The binder covered a largely helical surface of an alkyl transferase from Bilateria. At one end, small aliphatic side chains lay among glutamines and basic residues; at the other, a tryptophan and leucines lay near glutamates. The binder, an 80-residue miniprotein, met this surface with its third and fourth helices and the loop between them. All structures and outcomes described here came from computation, and none was measured in the laboratory.

Target sequence: MSWIRERELSLVERLTANILKAGPMPKHVAFIMDGNRRYAQKTHVERQEGHSQGFEKLAETLRWCLNLGIHEVTVYAFSIENFKRSKEEVDGLMELARQKFSRLLTEQENLEKHGVCIRVLGDLTLLPEDLQQVIAKAVVSTRAHNKCFLNVCFAYTSRHEIANAVKEMAWGVEQGLIKSSDVSEVLLSECLYSSNSPNPDLLIRTSGEVRLSDFLLWQTSYSCLVFQSVLWPEYSFWNLCEAVLQYQLSHQSLQELPPSLHRYDHIFLT

Starting binder sequence: MEEKAAKTARKIKRREKVSKADWKILAEYFSRTGDTPNAAQAKFEAEAATDEGAVLINPTLSAGTLRRVEIRAFAKRRRQ

Predicted starting complex, target first:
């Protein structure tokens, strides 16, 4: 199975896509693909099958994003906290990752056709070394593409990412290479795994949970946040369209706010 | 070693040509410092690169990683 599903949109789907594209579109969408385990339980299949169907849905969703003109996607594929799951489930997720990244190396035509550059963001030292090698080879194989970007957060948490950035800056200050006054929001942002990407415009979480679960906490300060009850393997084109519509309504509303309310457009204070 | 790695990091940041030899220097550097994911990426970049080199469109190494390489090379020289 390719990383991008090659299914054509129906006439109704194409009409809807054209209507949405007439309004402001998010350039960068982030997904918390939640609900694979719950889906497996609901449908009476093993957890590994639930994760496999979650990947199939990702491939469909990437195609839908391309059809909508969304050219950068970031996904929360494996949290550092997921290492606390059973050895069987963790090993299964690692094997699934090996299979999918290895497949990239043999199925280059779709990635080249769509110009997809794949990045993997996270503390990859936490992964088995053979998986590190497969990921590295896959990332290098797509680095020349620049039409769209897929960022896969793997062995990632935002707090781990921020702590790492802080350690690097603290080391630089201790060594006298930077001053403590050089420590800034800009410098911290440059130390993140995601420094090569603009911040997400829209973050979508499935499965009914209303929280960020340590995903892109720094990067999503101004993102439209959409929480949907559907389980990730059941995610539909219409669910994506609904989320994009919410972004468009929020985007228009923000632009029409009085000037005094615009002073909160970069942050929400409490 | 650290100085050669820092020179390569500057080439990447400045959008200069990065050769196969340059990538091999970075791969050895990352391997010696225990940064196994970046060592793997530099290794595969070296395999894909030519002796003459090319400018990278989408660098696989982050700006923070490149800055770290330069800083550590400078700090090591100062301590010696």
């Amino acid at each position: 199975m390719s990383w991008i599903r090659e299914r054509e949109l129906s006439l109704v789907e194409r009409l809807t896509a054209n209507i949405l594209k007439a309004g402001p579109m998010p350039k960068h969408v982030a997904f918390i693909m939640d609900g694979n385990r719950r889906y497996a339980q609901k449908t009476h299949v093993e957890r590994q099958e639930g994760h496999s169907q979650g990947f199939e849905k990702l491939a469909e969703t990437l195609r839908w994003c391309l059809n909508l003109g969304i050219h950068e996607v970031t996904v929360y594929a494996f949290s550092i906290e997921n290492f606390k799951r059973s050895k069987e489930e963790v090993d299964g997720l690692m094997e699934l990752a090996r299979q999918k990244f290895s497949r990239l190396l043999t199925e280059q035509e779709n990635l080249e056709k769509h110009g997809v550059c794949i990045r993997v963001l996270g503390d990859l030292t936490l992964l088995p070394e053979d998986l590190q090698q497969v990921i590295a080879k896959a990332v290098v194989s797509t680095r020349a593409h620049n039409k769209c970007f897929l960022n896969v957060c793997f062995a990632y948490t935002s707090r781990h990412e921020i702590a790492n950035a802080v350690k690097e800056m603290a080391w630089g200050v201790e060594q006298g290479l930077i001053k403590s006054s050089d420590v800034s929001e800009v410098l911290l942002s440059e130390c993140l795994y995601s420094s090569n990407s603009p911040n997400p415009d829209l973050l979508i979480r499935t499965s009914g949970e209303v929280r960020l679960s340590d995903f892109l906490l720094w990067q999503t300060s101004y993102s439209c946040l959409v929480f949907q009850s559907v389980l990730w393997p059941e995610y539909s084109f219409w669910n994506l369209c609904e989320a994009v519509l919410q972004y468009q309504l929020s985007h228009q509303s923000l632009q029409e706010l009085p000037p005094s309310l615009h002073r909160y457009d970069h942050i929400f204070l409490t | 070693m650290e100085e050669k790695a820092a020179k390569t990091a500057r080439k990447i940041k400045r959008r200069e040509k990065v050769s196969k030899a340059d990538w091999k220097i970075l791969a050895e550097y990352f391997s010696r410092t225990g940064d196994t994911p970046n060592a793997a990426q530099a290794k595969f970049e070296a395999e894909a690169a030519t002796d003459e080199g090319a400018v990278l469109i989408n660098p696989t190494l982050s700006a923070g990683t490149l800055r770290r390489v330069e800083i550590r090379a400078f700090a090591k020289r100062r301590r010696q």

Helix 3 of the binder lay along the target from Leu124 to Arg143, the loop reached Cys117, His145 and Phe149, and helix 4 covered a patch running from Glu168 to Glu190. Throughout, residues numbered above 100 belong to the target and the others to the binder. Each design was made from, and compared with, the best one so far, called the reference.

The first design, Phe44Asn/Arg79Ile, gave a large predicted loss in affinity. In the starting binder, Phe44 on helix 3 rested against Gln133, Ala136, Lys137 and Val140, while Arg79 near the end of helix 4 formed a hydrogen bond with Gln175. The mutant could not be placed reliably on the target. Replacing a broad aromatic ring with a small amide was a plausible cause, although the two mutations were not separated.

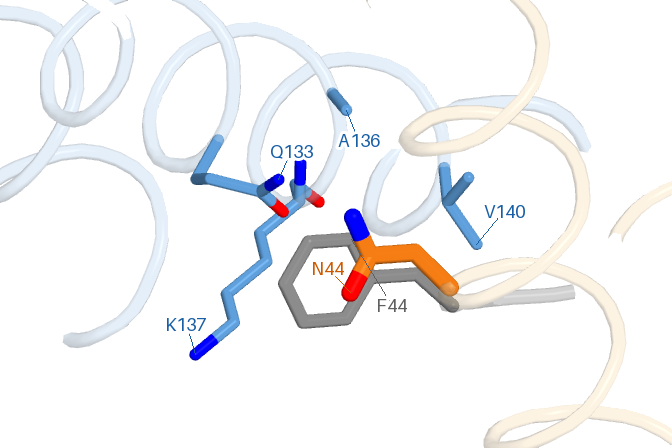
Phe44Asn beside target Gln133, Ala136, Lys137 and Val140, with the old side chain in gray, the new one in orange and target residues in blue. Throughout, dashed lines are the polar contacts of just the one model drawn; the description keeps to bonds found in a majority of the models.

Ile57Leu, in the loop, left predicted affinity about the same. Both isomers only grazed Ala144 and Asn146, so moving the branch point of the side chain probably had little to act on. Ile57 was retained.

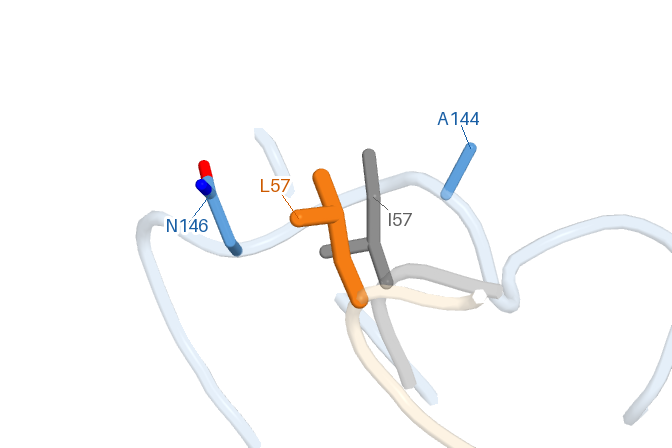
Ile57Leu near target Ala144 and Asn146.

With Ala75Tyr on helix 4, there was no appreciable predicted change. Alanine had touched Trp171, whereas tyrosine lay against Gln175. The larger residue appeared to trade one partner for another, and it was not kept.

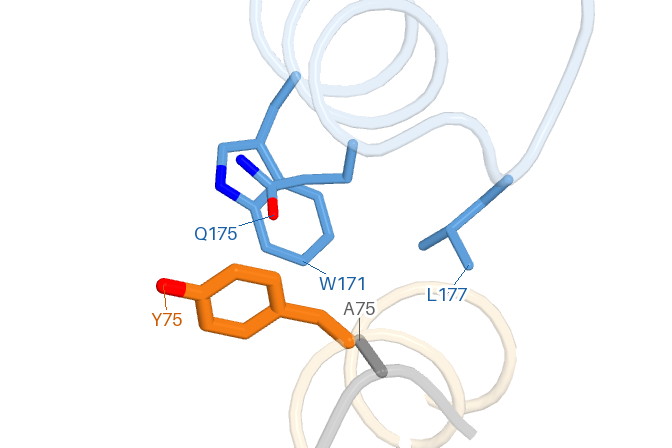
Ala75Tyr with target Trp171, Gln175 and Leu177.

Predicted affinity was lower for Phe44Trp/Glu45Tyr on helix 3. Tryptophan still met Ala136, Lys137 and Val140 but no longer Gln133. Tyrosine preserved the packing of Glu45 against Val140 and Arg143 but, being uncharged, could not replace its salt bridge to that arginine. In the loop, Thr60 lost contact with Val140 and Arg143, while the Pro59 backbone gained a hydrogen bond to Asn196. The missing charge, the added bulk or both could have been responsible.

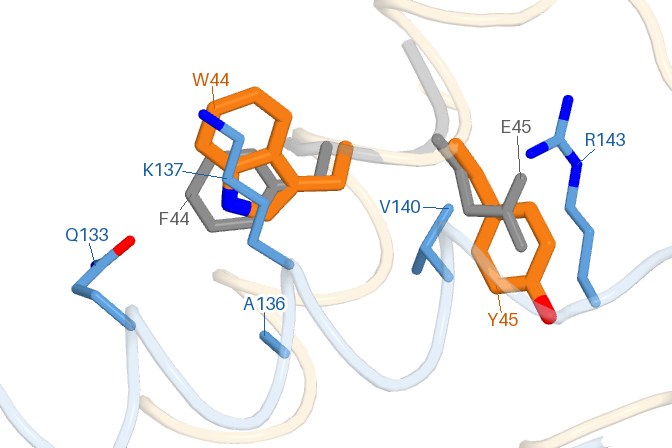
Phe44Trp/Glu45Tyr with target Gln133, Ala136, Lys137, Val140 and Arg143.

Ala48Trp, a turn farther along the same helix, was predicted to be neutral. The alanine had scarcely reached Arg143, and the indole now extended to Lys137 and Val140. This added contact brought no evident benefit, and the starting binder remained the reference.

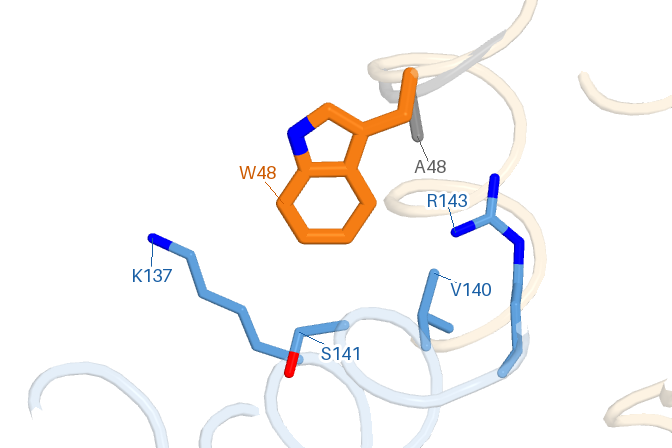
Ala48Trp among target Lys137, Val140, Ser141 and Arg143.

Pro37Thr produced a large predicted loss. The proline, early in helix 3, had nestled against Leu124, Thr125 and Gln132, and with threonine no dependable binding arrangement emerged. Proline both offers a compact nonpolar ring and restricts the backbone, and either property may have helped to seat this end of the helix.

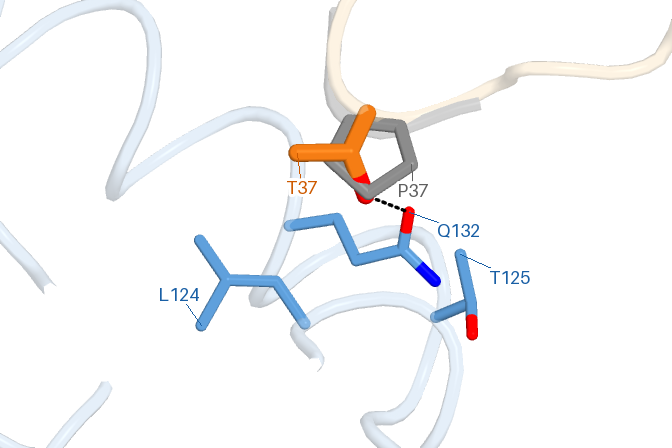
Pro37Thr beside target Leu124, Thr125 and Gln132.

Predicted affinity was essentially unchanged by Arg78Gly on helix 4. The arginine had donated a hydrogen bond to the backbone of Gln175, and glycine made no lasting contact. A bond so near the binder's terminus may have been worth little in competition with water. The mutation was not carried forward.

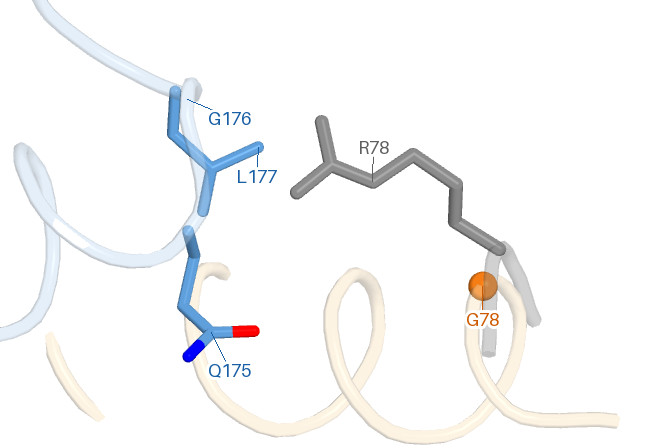
Arg78Gly near target Gln175, Gly176 and Leu177.

Ala63Lys, at the start of helix 4, brought a predicted gain. Alanine had only brushed Glu190 and Ser195, whereas lysine packed against Ser195. Its long, flexible side chain probably spanned a gap that a methyl group could not. This design became the reference.

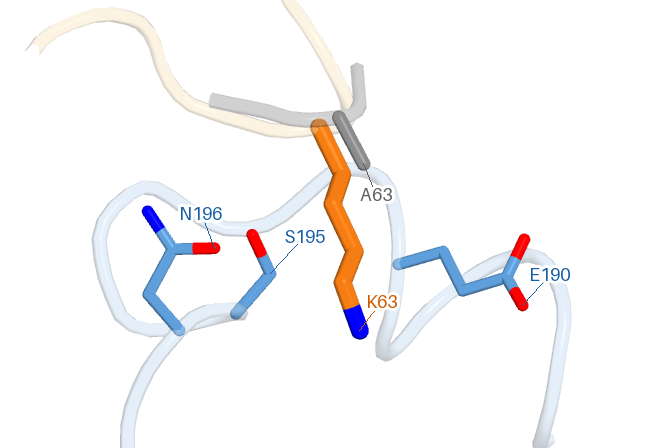
Ala63Lys with target Glu190, Ser195 and Asn196.

The pair Phe44Tyr/Ala75Gly made little difference to predicted affinity. Tyrosine kept a ring against Ala136, Lys137 and Val140 and formed a hydrogen bond with Gln133, where phenylalanine had simply packed. Ala75, which touched Gln175 in this reference, gave way to a glycine only marginally in contact with Trp171, Gln175 and Leu177. Both mutations seemed tolerated, though opposing effects could have cancelled, and neither was adopted.

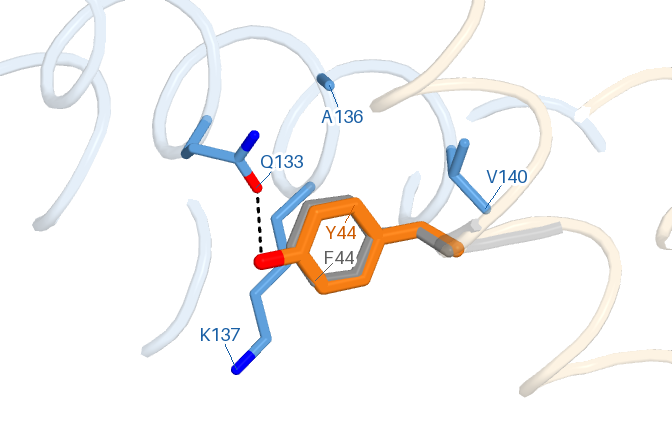
Phe44Tyr with target Gln133, Ala136, Lys137 and Val140.

For Phe44His, predicted affinity was lower. Like tyrosine, histidine exchanged packing on Gln133 for a hydrogen bond and still met Ala136, Lys137 and Val140, so the contacts alone did not explain the difference. The smaller, more polar imidazole probably covered this aliphatic patch less well than a six-membered ring and cost more to remove from water.

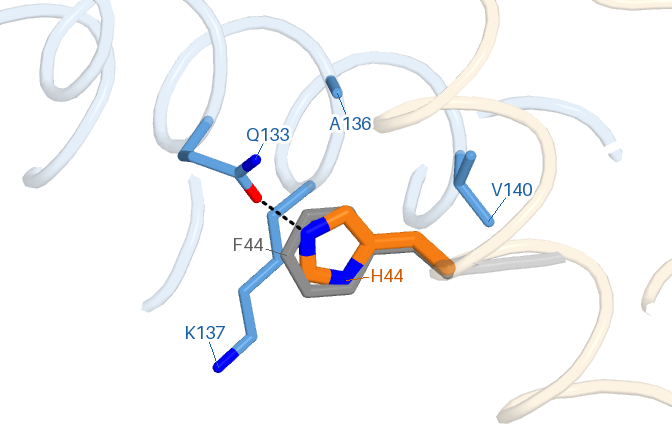
Phe44His beside target Gln133, Ala136, Lys137 and Val140.

Phe74Tyr on helix 4 yielded neither a predicted gain nor a loss. Either ring leaned on Leu177, and the added hydroxyl found no partner on the target. The reference stayed as it was.

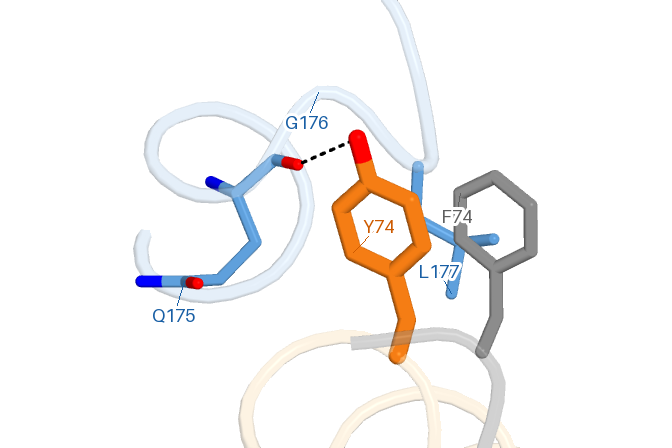
Phe74Tyr near target Gln175, Gly176 and Leu177.

In the loop, Asn58Glu led to a predicted loss. Asparagine had packed against Cys117 and Phe149 and formed hydrogen bonds with the backbone of Arg143 and His145. Glutamate made a salt bridge to Arg119 but, of the earlier partners, kept only Phe149. A longer side chain with no hydrogen-bond donor apparently fitted the backbone site poorly, and the new ion pair did not compensate.

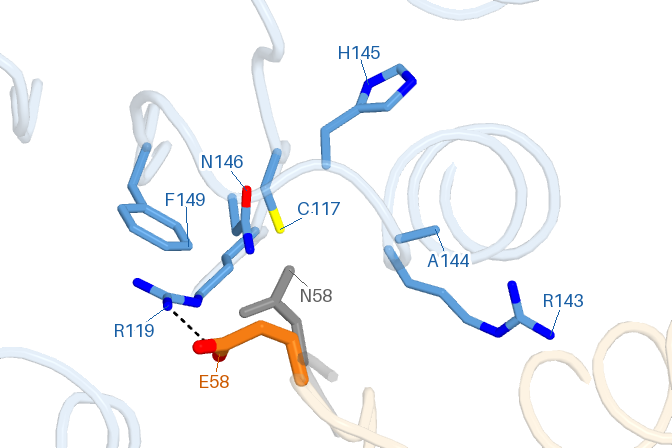
Asn58Glu among target Cys117, Arg119, Arg143, His145 and Phe149.

Predicted affinity was higher with Ile71Gln, in the middle of helix 4. Isoleucine had contacted Trp171 and Leu177; glutamine retained only Leu177, and Ala75 lost its contact with Gln175. These changes did not account for the result, although a polar residue may have suited a partly exposed position. The new reference carried both Lys63 and Gln71.

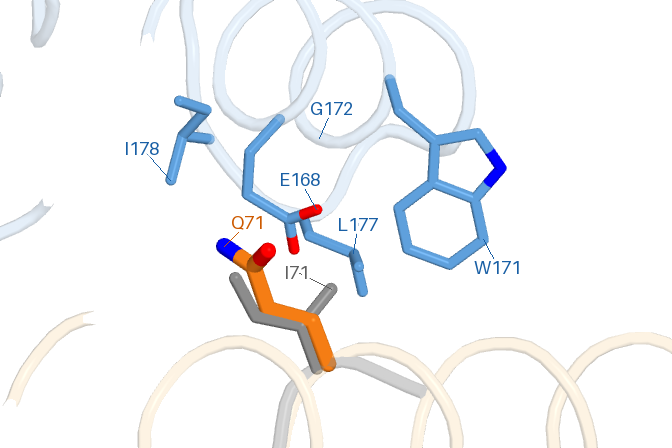
Ile71Gln with target Glu168, Trp171, Gly172, Leu177 and Ile178.

Ala54Ser, a loop mutation, gave a predicted gain and was added to the reference. Neither residue made persistent contact with the target, so the interface offered no direct explanation. An influence of the hydroxyl on the conformation of the loop was one possibility.

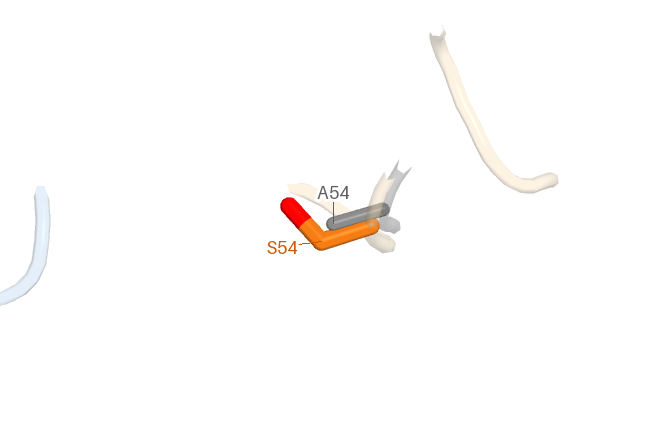
Ala54Ser, with no target residue close enough to be drawn.

Gln41Leu/Phe74Glu resulted in higher predicted affinity. On helix 3, leucine kept the contact that glutamine had made with Ala136 and also reached Val139, a reasonable match of aliphatic surfaces. On helix 4, glutamate lay against Leu177 as phenylalanine had, and Arg78 began to pack against that leucine too. Both mutations were kept, but neither could be credited alone.

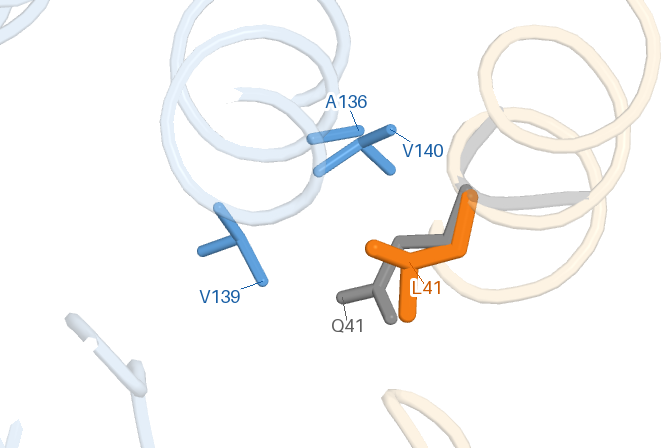
Gln41Leu beside target Ala136, Val139 and Val140.

This last design, Gln41Leu/Ala54Ser/Ala63Lys/Ile71Gln/Phe74Glu relative to the start, was the best of the series. Its predicted affinity was far higher than that of the starting binder, and its interface was modelled with confidence.

Final binder sequence: MEEKAAKTARKIKRREKVSKADWKILAEYFSRTGDTPNAALAKFEAEAATDEGSVLINPTLSKGTLRRVEQRAEAKRRRQ

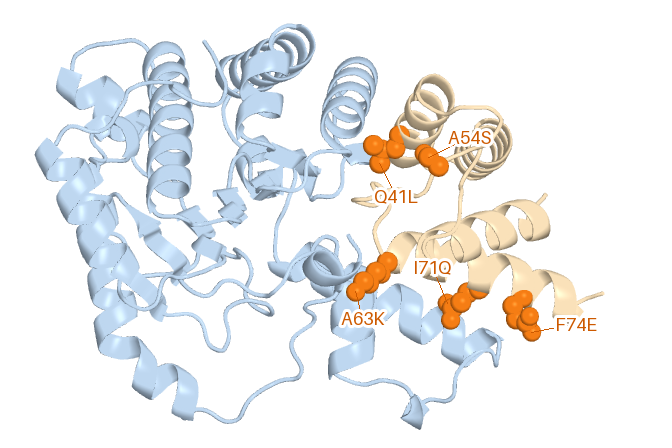
The final complex, with the target in pale blue, the binder in pale orange and the side chains that differ from the start as orange spheres.

Taken together, the predictions favored a binder anchored by helix 3 and the following loop. They preferred proline at position 37 against Leu124, Thr125 and Gln132, phenylalanine or perhaps tyrosine at 44 over Ala136, Lys137 and Val140, and the short amide of asparagine at 58 bonded to the target backbone. Leucine at 41 beside Val139 and glutamate at 45 paired with Arg143 were also favored, though only on the evidence of double mutants. Elsewhere, predicted gains came from polar residues: serine at 54, a long lysine at 63 reaching Ser195, and glutamine at 71 beside Leu177.

Positions 48, 57, 74, 75 and 78 accepted the replacements tried, and larger aromatic residues at 48, 74 or 75 offered no predicted advantage. The changes to avoid, according to the predictions, were threonine in place of the proline at 37, a smaller polar residue at 44, bulkier aromatics at 44 and 45 together, and the exchange of backbone hydrogen bonds at 58 for a salt bridge.